# Reading a nanobody's interface with ribosomal protein uL24

The target is large ribosomal subunit protein uL24, from the Terrabacteria group: MAARVKREDTVQVVRGRDKGKRGTVQQVDRREGVALVEGVNIVKKHVRAGQQTARQAGIISMETPIALSKLMPVCPSCDRPVRVGIKALQDGTKSRVCKRCGEMLS

The starting binder is a nanobody: DVQLVESGGGLVQAGGSLRLSCAASGFTFRMYPMYWGRQAPGKGREWVSGINHVGRITAYASSVKGRFTISRDNAKNTLYLQMNNLKPEDTALYYCARVKVGAETFDGPAYWGQGTQVTVSS

In silico complex, binder last:
């Protein structure tokens, strides 16, 4: 099936604790239905860091995968999370298109 | 299914070293941050060290910082803990963990291995 969300997409979280946040997709696991998105779905741990060397007051933050169902790709023309259609190109490849404005998403 | 299998524990004299391994399967290992925890007899679980999905960001509990080194090999789906200058208080069952999807903290709900025993004699 044509992928709705792909590596290197800009996506917006549309549901859950991170609703409204945007990030770049780093990896997608279609089998488990998740994606790893920069700056999204952060787990935190307070650790005692050495004085003067803690950048976040001893809090360490790490991305974890987020369910694909919580993400929508962002259309650069609309600057909004959008639904995706599929358009077959002349060279036999397929392109995702923004269902709001019709522009190709790459 | 998620499976985590720890190995490398044993009996060692104080001041010695051990290297723990955690073999991961049933999930895409390279997408997840991982951590080591331990449980000493009669005590609760203690978070020991964590590492991000690519291995560039690490964190340590103050009790082990400077002595333990966490690392990972994503090609081998393996997490490691190098433990140097071991002390009797490091005696514990050591386990590796992967947080569950939707967790908010790095020491929260997780999949755990069964653990490997480390015993440090004085």
């Amino acid at each position: 099936m044509a992928a709705r969300v792909k590596r290197e997409d800009t996506v917006q979280v549309v549901r859950g604790r991170d609703k409204g946040k945007r990030g770049t997709v780093q990896q997608v696991d279609r089998r488990e239905g998740v994606a790893l998105v920069e700056g999204v779905n952060i787990v935190k741990k307070h650790v005692r860091a050495g004085q003067q060397t803690a950048r976040q007051a001893g809090i360490i933050s790490m991305e974890t995968p987020i369910a694909l169902s919580k993400l929508m790709p962002v259309c650069p023309s609309c600057d909004r999370p959008v639904r995706v259609g599929i358009k077959a190109l002349q060279d036999g490849t397929k392109s995702r298109v923004c269902k709001r404005c019709g522009e190709m998403l790459s | 299914d998620v499976q985590l299998v720890e190995s490398g524990g044993g009996l060692v004299q104080a001041g010695g070293s051990l290297r723990l391994s955690c073999a991961a399967s049933g999930f895409t290992f390279r997408m997840y941050p991982m951590y080591w925890g331990r449980q000493a007899p009669g005590k609760g679980r203690e978070w020991v060290s964590g590492i991000n999905h690519v291995g560039r960001i690490t964190a340590y509990a103050s009790s082990v910082k400077g002595r333990f080194t966490i690392s990972r090999d994503n090609a081998k789906n393996t997490l490691y803990l190098q433990m140097n200058n071991l002390k009797p208080e490091d005696t514990a069952l050591y386990y590796c963990a992967r947080v569950k999807v939707g967790a908010e903290t790095f020491d929260g709900p997780a999949y755990w291995g069964q653990g490997t025993q480390v015993t440090v004699s004085s």

The site spans several strands and loops of the target. It offers nonpolar side chains, including V34, V43, M62 and P65, among charged ones such as R17, D29, E32 and K45. The nanobody meets it mainly with three loops, CDR1, CDR2 and CDR3. Numbering runs sequentially along each chain and follows no antibody scheme.

All structures here are computed, and every effect on binding is judged from those models rather than measured. Each mutant is compared with the template, meaning the best design so far.

## M31L

The binder's M31, in CDR1, lies against target Q27, V28, D29, V34, A35 and P65. Does leucine strengthen the predicted hold on the target?

No, it stays roughly where it was, and M31 remains. Leucine reaches only target Q27, D29 and L36, and binder H53 loses a hydrogen bond to target Q26. New contacts from binder T28 to target D29 and E32 may compensate.

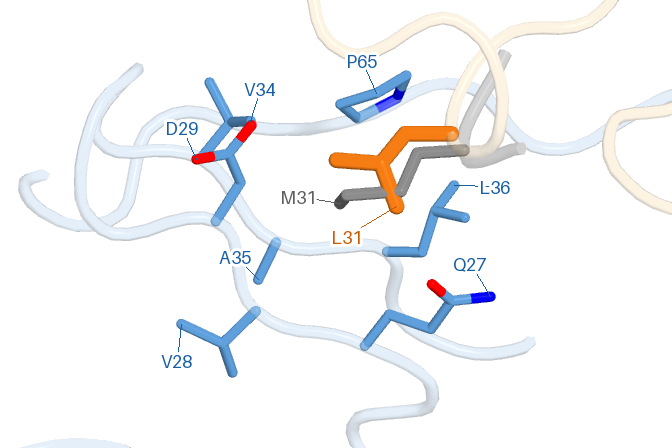
M31L with target Q27, V28, D29, V34, A35, L36 and P65, showing the old side chain in gray, the new in orange and target residues in blue. These views use one predicted model apiece and draw its polar contacts as dashes; the description keeps to bonds found in a majority of the models.

## T105S

In CDR3, T105 only grazes target V43 and K44. Is modelled binding worse or better with serine?

Neither, so the template stands. Serine grazes the same pair, suggesting that threonine's extra methyl group does little here.

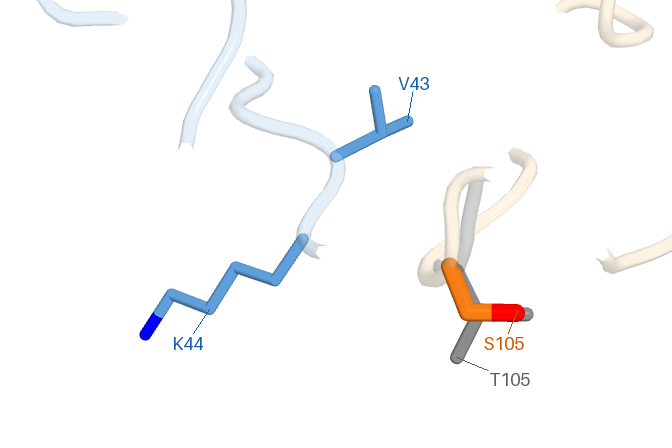
T105S beside target V43 and K44.

## E104R

The binder's E104 rests against target R17 and shares a backbone hydrogen bond with target K44. Would reversing its charge be expected to make binding worse or better?

Neither better nor worse, and E104 stays. Arginine brings a positive charge close to target R17 but keeps the backbone bond, so charge seems to matter little at this position.

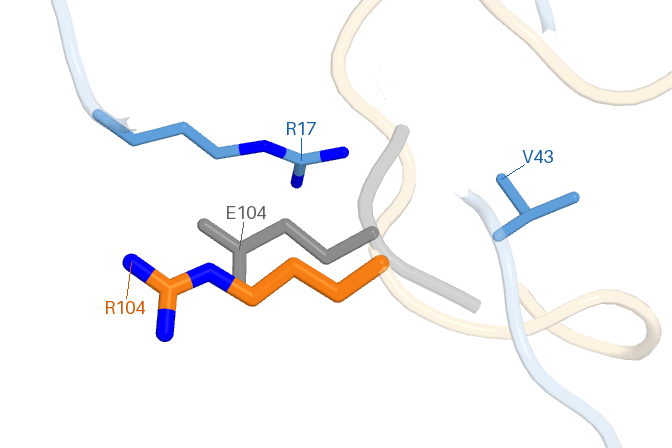
E104R near target R17 and V43.

## D107E

D107, in CDR3, leans on target K45 and forms a salt bridge with it. Is a longer acid expected to enhance or reduce affinity?

It is expected to do neither and is not kept. Glutamate preserves the bridge, which probably explains the tolerance, although binder H53 loses its bond to target Q26.

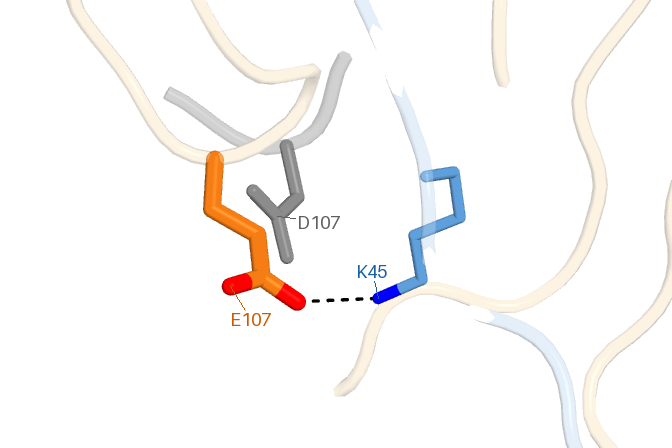
D107E beside target K45.

## R30N+V54N

R30, in CDR1, hydrogen-bonds to target Q27, while V54, in CDR2, has no consistent target contact. Does this mutant hold on more tightly in the model?

Seemingly yes, and it becomes the template. N30 keeps the bond to target Q27, N54 still finds no steady partner, and binder I57 now meets target M62. An indirect adjustment of CDR2 is plausible, but this mutant alone cannot separate the edits.

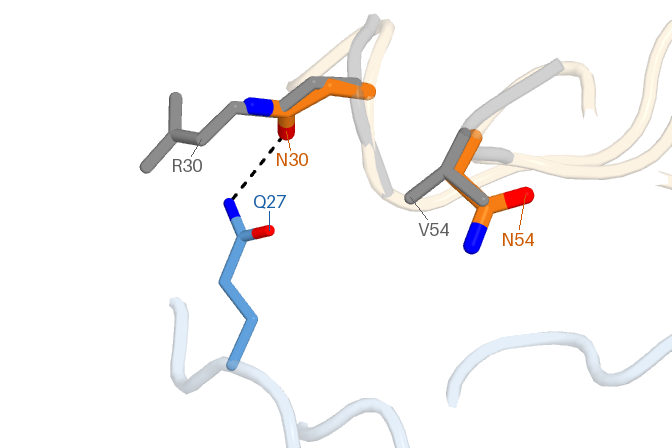
R30N+V54N with target Q27.

## N30R

This edit restores arginine where binder N30 hydrogen-bonds to target Q27, leaving N54 in place. Does it strengthen predicted binding?

No, binding stays about level, and N30 is retained. Arginine only brushes target Q27, while binder T28 and P33 gain contact with target D29 and E63, respectively. Since either residue serves at position 30, V54N probably accounts for the preceding gain.

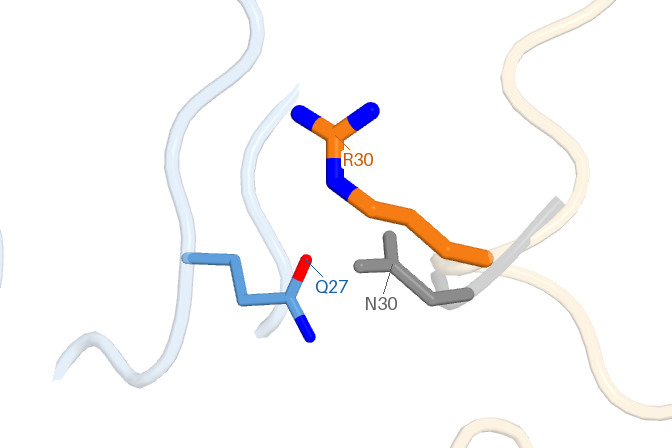
N30R beside target Q27.

## Y32G+F106Y

Binder Y32 rests on target P65. Binder F106 lies against target V43, K45 and M62, with a backbone bond to target K44. Is computed binding worse or better with both edited?

Worse, so neither edit is kept. Glycine hardly reaches target P65, and tyrosine retains only target V43 and K45. Binder N30 gains a backbone bond to target Q27, but CDR3 loses its bonds to target R17 and K44 and its salt bridge to target K45. Removing one ring, adding a hydroxyl to the other, or both could be responsible.

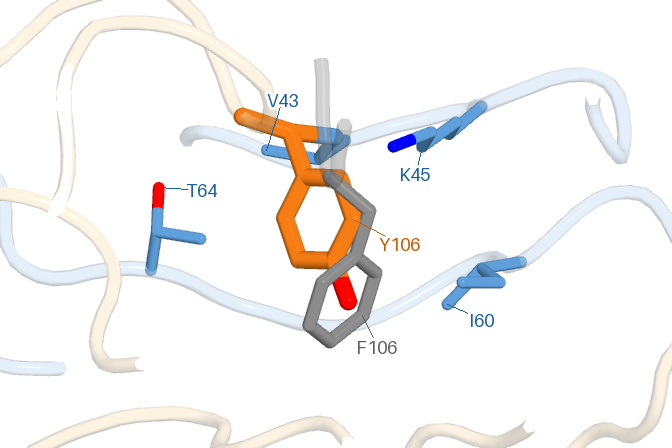
F106Y with target V43, K45, I60 and T64, the old binder overlaid on the new pose.

## T28R

T28, in CDR1, hydrogen-bonds to target D29 and has a backbone bond to target E32. Would arginine make the predicted binding worse or better?

Neither, and T28 stays. Arginine lies against target D29 without forming a salt bridge, a reminder that neighboring opposite charges need not pair. Binder N30's link to target Q27 becomes a backbone bond.

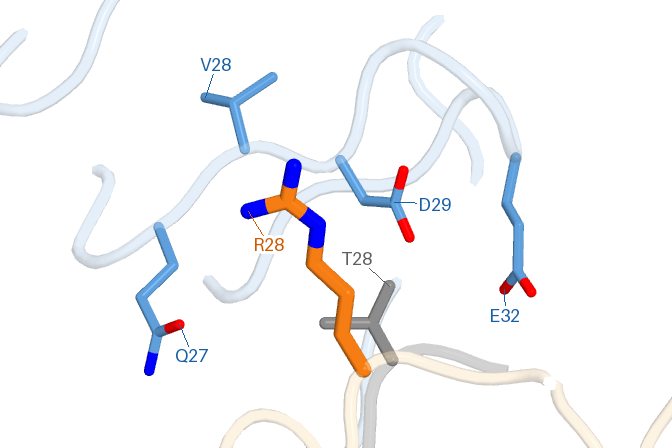
T28R near target Q27, V28, D29 and E32.

## Y32W

The ring of binder Y32 sits against target P65. Is tryptophan expected to enhance or reduce affinity?

It is expected to enhance it, and W32 joins the template. Aromatic faces often pair well with proline, and the larger ring may cover target P65 more fully. Binder R98 also regains a salt bridge to target E32 that the starting design has, while binder I57 and A103 lose their contacts with target M62 and R17.

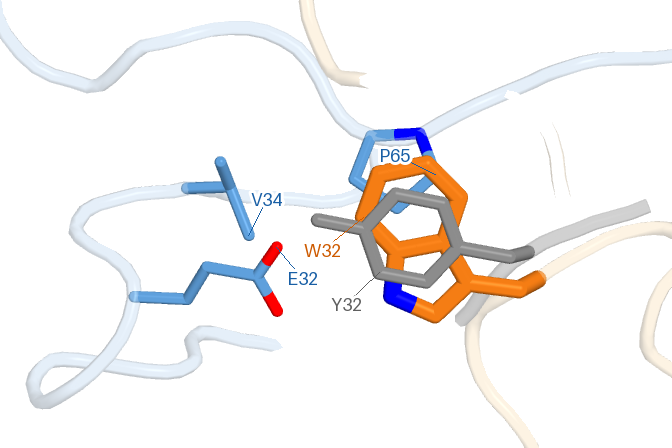
Y32W with target E32, V34 and P65.

## M34L

The binder's M34 belongs to CDR1 but makes no lasting contact with the target. Does the leucine mutant hold on more tightly?

Seemingly not; its predicted grip stays similar, and M34 remains. Leucine makes no lasting contact either, so this position probably contributes little directly.

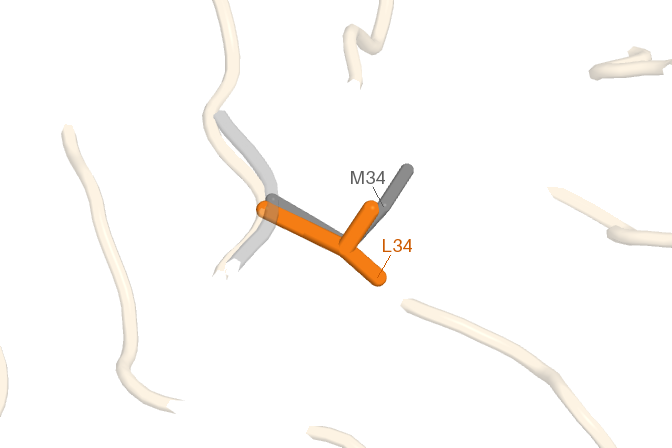
M34L, with no target residue near enough to draw.

## E104D

Binder E104 touches target R17 and bonds to the backbone of target K44. Does a shorter acid strengthen the modelled hold?

No, it stays roughly where it was, and the template is unchanged. Aspartate keeps both contacts and adds a salt bridge to target R17. As with E104R, charge here appears to count for little.

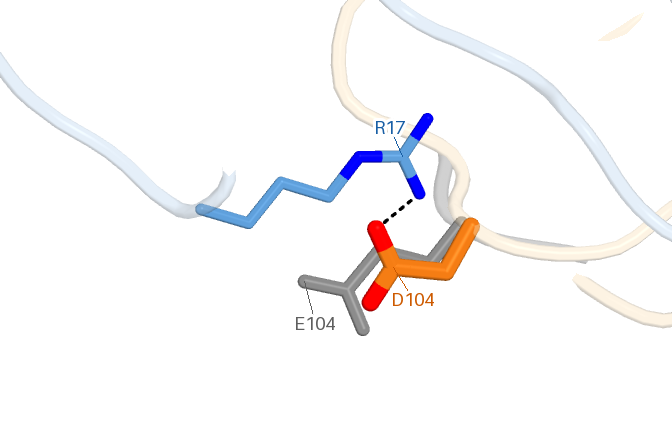
E104D beside target R17.

## G50M+R98H

G50, in CDR2, just brushes target M62, and R98, in CDR3, forms the salt bridge with target E32. Is predicted binding worse or better with this pair?

Worse, and both edits are dropped. Methionine reaches target K45 and M62, but histidine has no steady partner. Elsewhere the binder gains contacts with target T64, M62 and R17 and loses others with target V28 and V34. The missing bridge is a plausible cause, though crowding by methionine cannot be excluded.

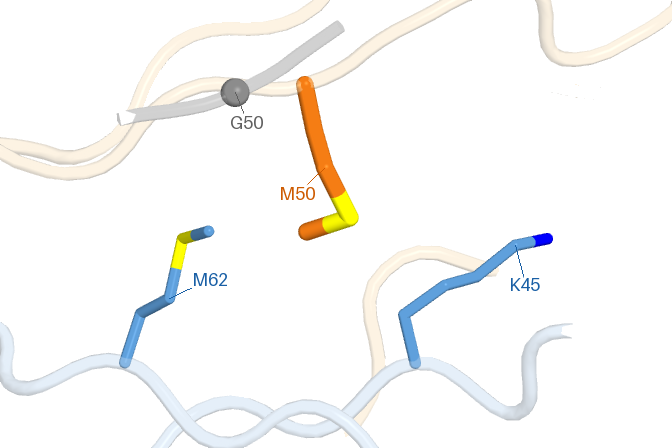
G50M near target K45 and M62.

## F106P

Binder F106 contacts target V43, K45 and M62 and pairs with the backbone of target K44. Hypothetically, would proline make binding worse or better?

Neither, according to the prediction, so F106 stays. Proline keeps target V43 and K45 but gives up target M62. It has no backbone NH to donate, and the bonds from binder positions 104 and 106 to target K44 both disappear. The contacts do not explain why this costs so little.

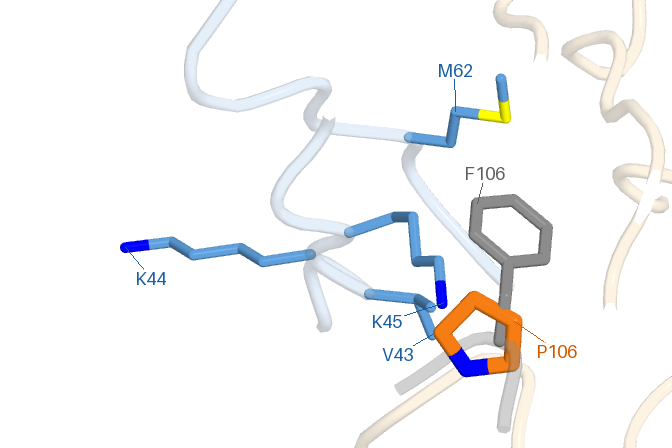
F106P with target V43, K44, K45 and M62.

## M31L alongside W32

In the current template, M31 touches target Q27, V28, D29, V34, A35, L36 and P65. Is leucine expected to enhance or reduce affinity in this setting?

It is expected to reduce it, so M31 is kept. Leucine touches only target Q27 and D29. Flexible methionine probably follows this surface better than branched leucine, and this time there is no contact with target L36 or gain at binder T28 to compensate. An edit's effect can depend on its template.

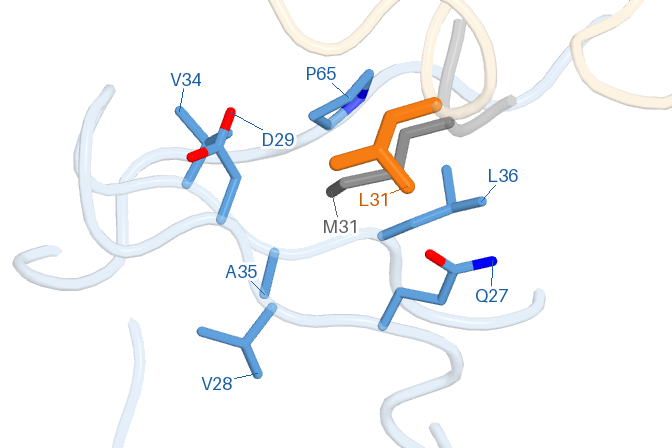
M31L with target Q27, V28, D29, V34, A35, L36 and P65.

## R98W

Binder R98 pairs its positive charge with target E32. Does the tryptophan mutant hold on more tightly?

Seemingly not; its predicted grip loosens greatly, and R98 stays. Tryptophan finds no stable contact, and the binder shifts on the target. CDR3 loses contacts with target V34, K44 and M62, although binder H53 gains a bond to target Q26. Losing the charge pair while accommodating a bulky ring probably unsettles the loop.

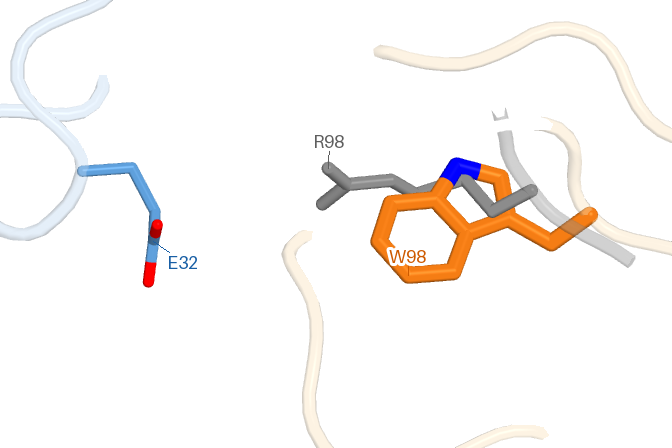
R98W near target E32.

## W32A

Binder W32 lies against target P65. Does alanine strengthen the computed hold?

No, it becomes much weaker, and the edit is discarded. Alanine makes no steady contact. Binder M31 also loses target V28, binder R98 loses target E32, and binder V101 loses target V34. The large ring therefore seems to support contacts in both CDR1 and CDR3.

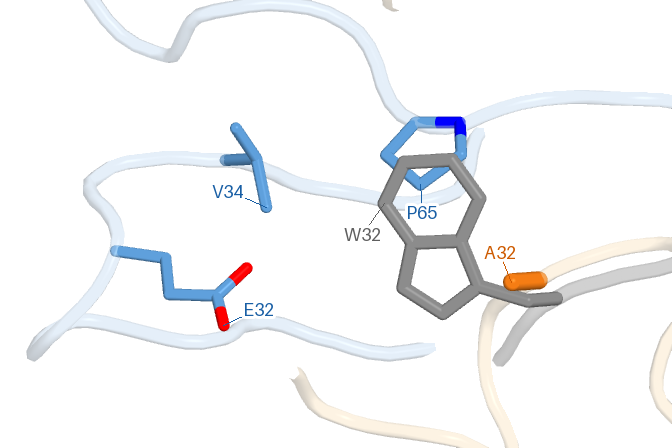
W32A with target E32, V34 and P65.

## T28A+E104R

Binder T28 touches and hydrogen-bonds to target D29, while binder E104 meets target R17 and the backbone of target K44. Is modelled binding worse or better with both replaced?

Neither, and the template stands. Alanine still touches target D29 without the hydrogen bond, and arginine keeps both of glutamate's contacts despite facing a like charge. Neither original side chain appears essential.

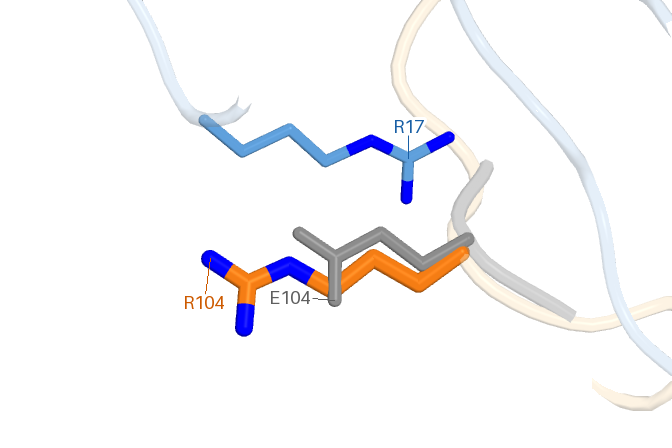
E104R beside target R17.

## V99L

V99, in CDR3, makes only glancing contact with target T64. Would leucine be predicted to make binding worse or better?

Better, and L99 enters the template. Longer by one carbon, it settles against target V43, and this nonpolar contact is the likely benefit. Binder E104 also trades its backbone bond with target K44 for one with target R17.

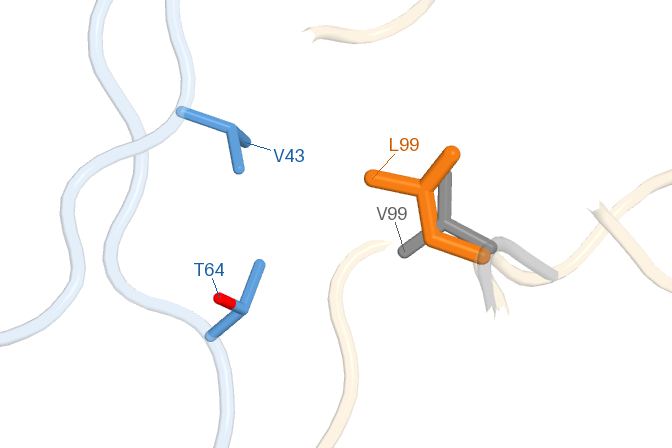
V99L near target V43 and T64.

## W32T

With L99 in place, binder W32 still rests on target P65. Is threonine expected to enhance or reduce affinity?

It is expected to reduce it sharply, so W32 remains. Threonine scarcely reaches target P65, binder M31 loses that proline too, and binder V101 and E104 lose a contact with target V34 and a bond to target R17, respectively. Like alanine, it is probably too small to replace the ring.

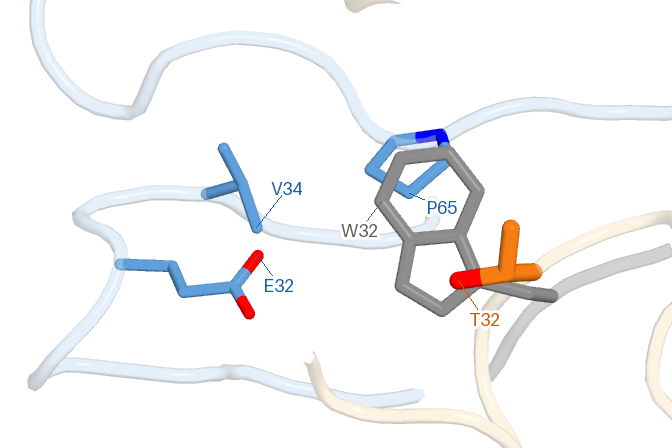
W32T with target E32, V34 and P65.

## R30N+Y32W+V54N+V99L

The best design overall carries these four edits and is predicted to bind far better than the start, with a confidently modelled interface.

Its sequence is: DVQLVESGGGLVQAGGSLRLSCAASGFTFNMWPMYWGRQAPGKGREWVSGINHNGRITAYASSVKGRFTISRDNAKNTLYLQMNNLKPEDTALYYCARLKVGAETFDGPAYWGQGTQVTVSS

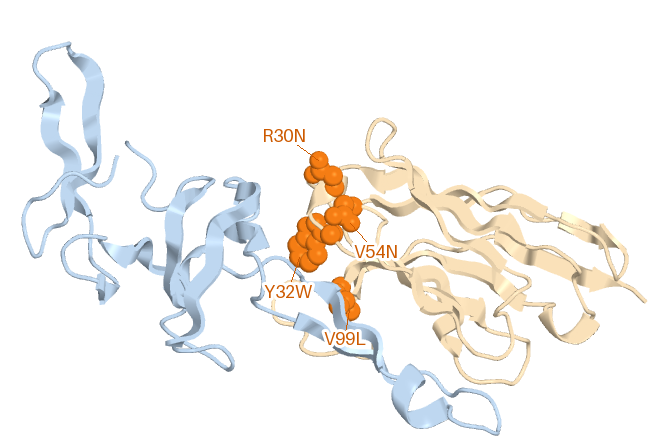
The whole final complex, with the target in pale blue, the binder in pale orange and the side chains that differ from the start as orange spheres.

## What the target wants from a binder

The predictions favor a large aromatic residue at binder position 32 against target P65, with tryptophan ahead of tyrosine. Beside it, they favor flexible M31, spread over the patch around target V28 and V34. In CDR3, they favor R98 to pair with target E32 and L99 to reach target V43. In CDR2, N54 appears to help indirectly.

There is more freedom at binder positions 28, 30, 34, 104 and 105, at least among the residues tried. Position 107 accepts either acid opposite target K45, and position 106 tolerates proline. An extra salt bridge to target R17 brings no predicted gain.

The models argue most strongly against small residues at binder position 32 and tryptophan at 98. They also disfavor M31L alongside W32, and the pairs Y32G+F106Y and G50M+R98H, although F106Y and G50M are never tested alone.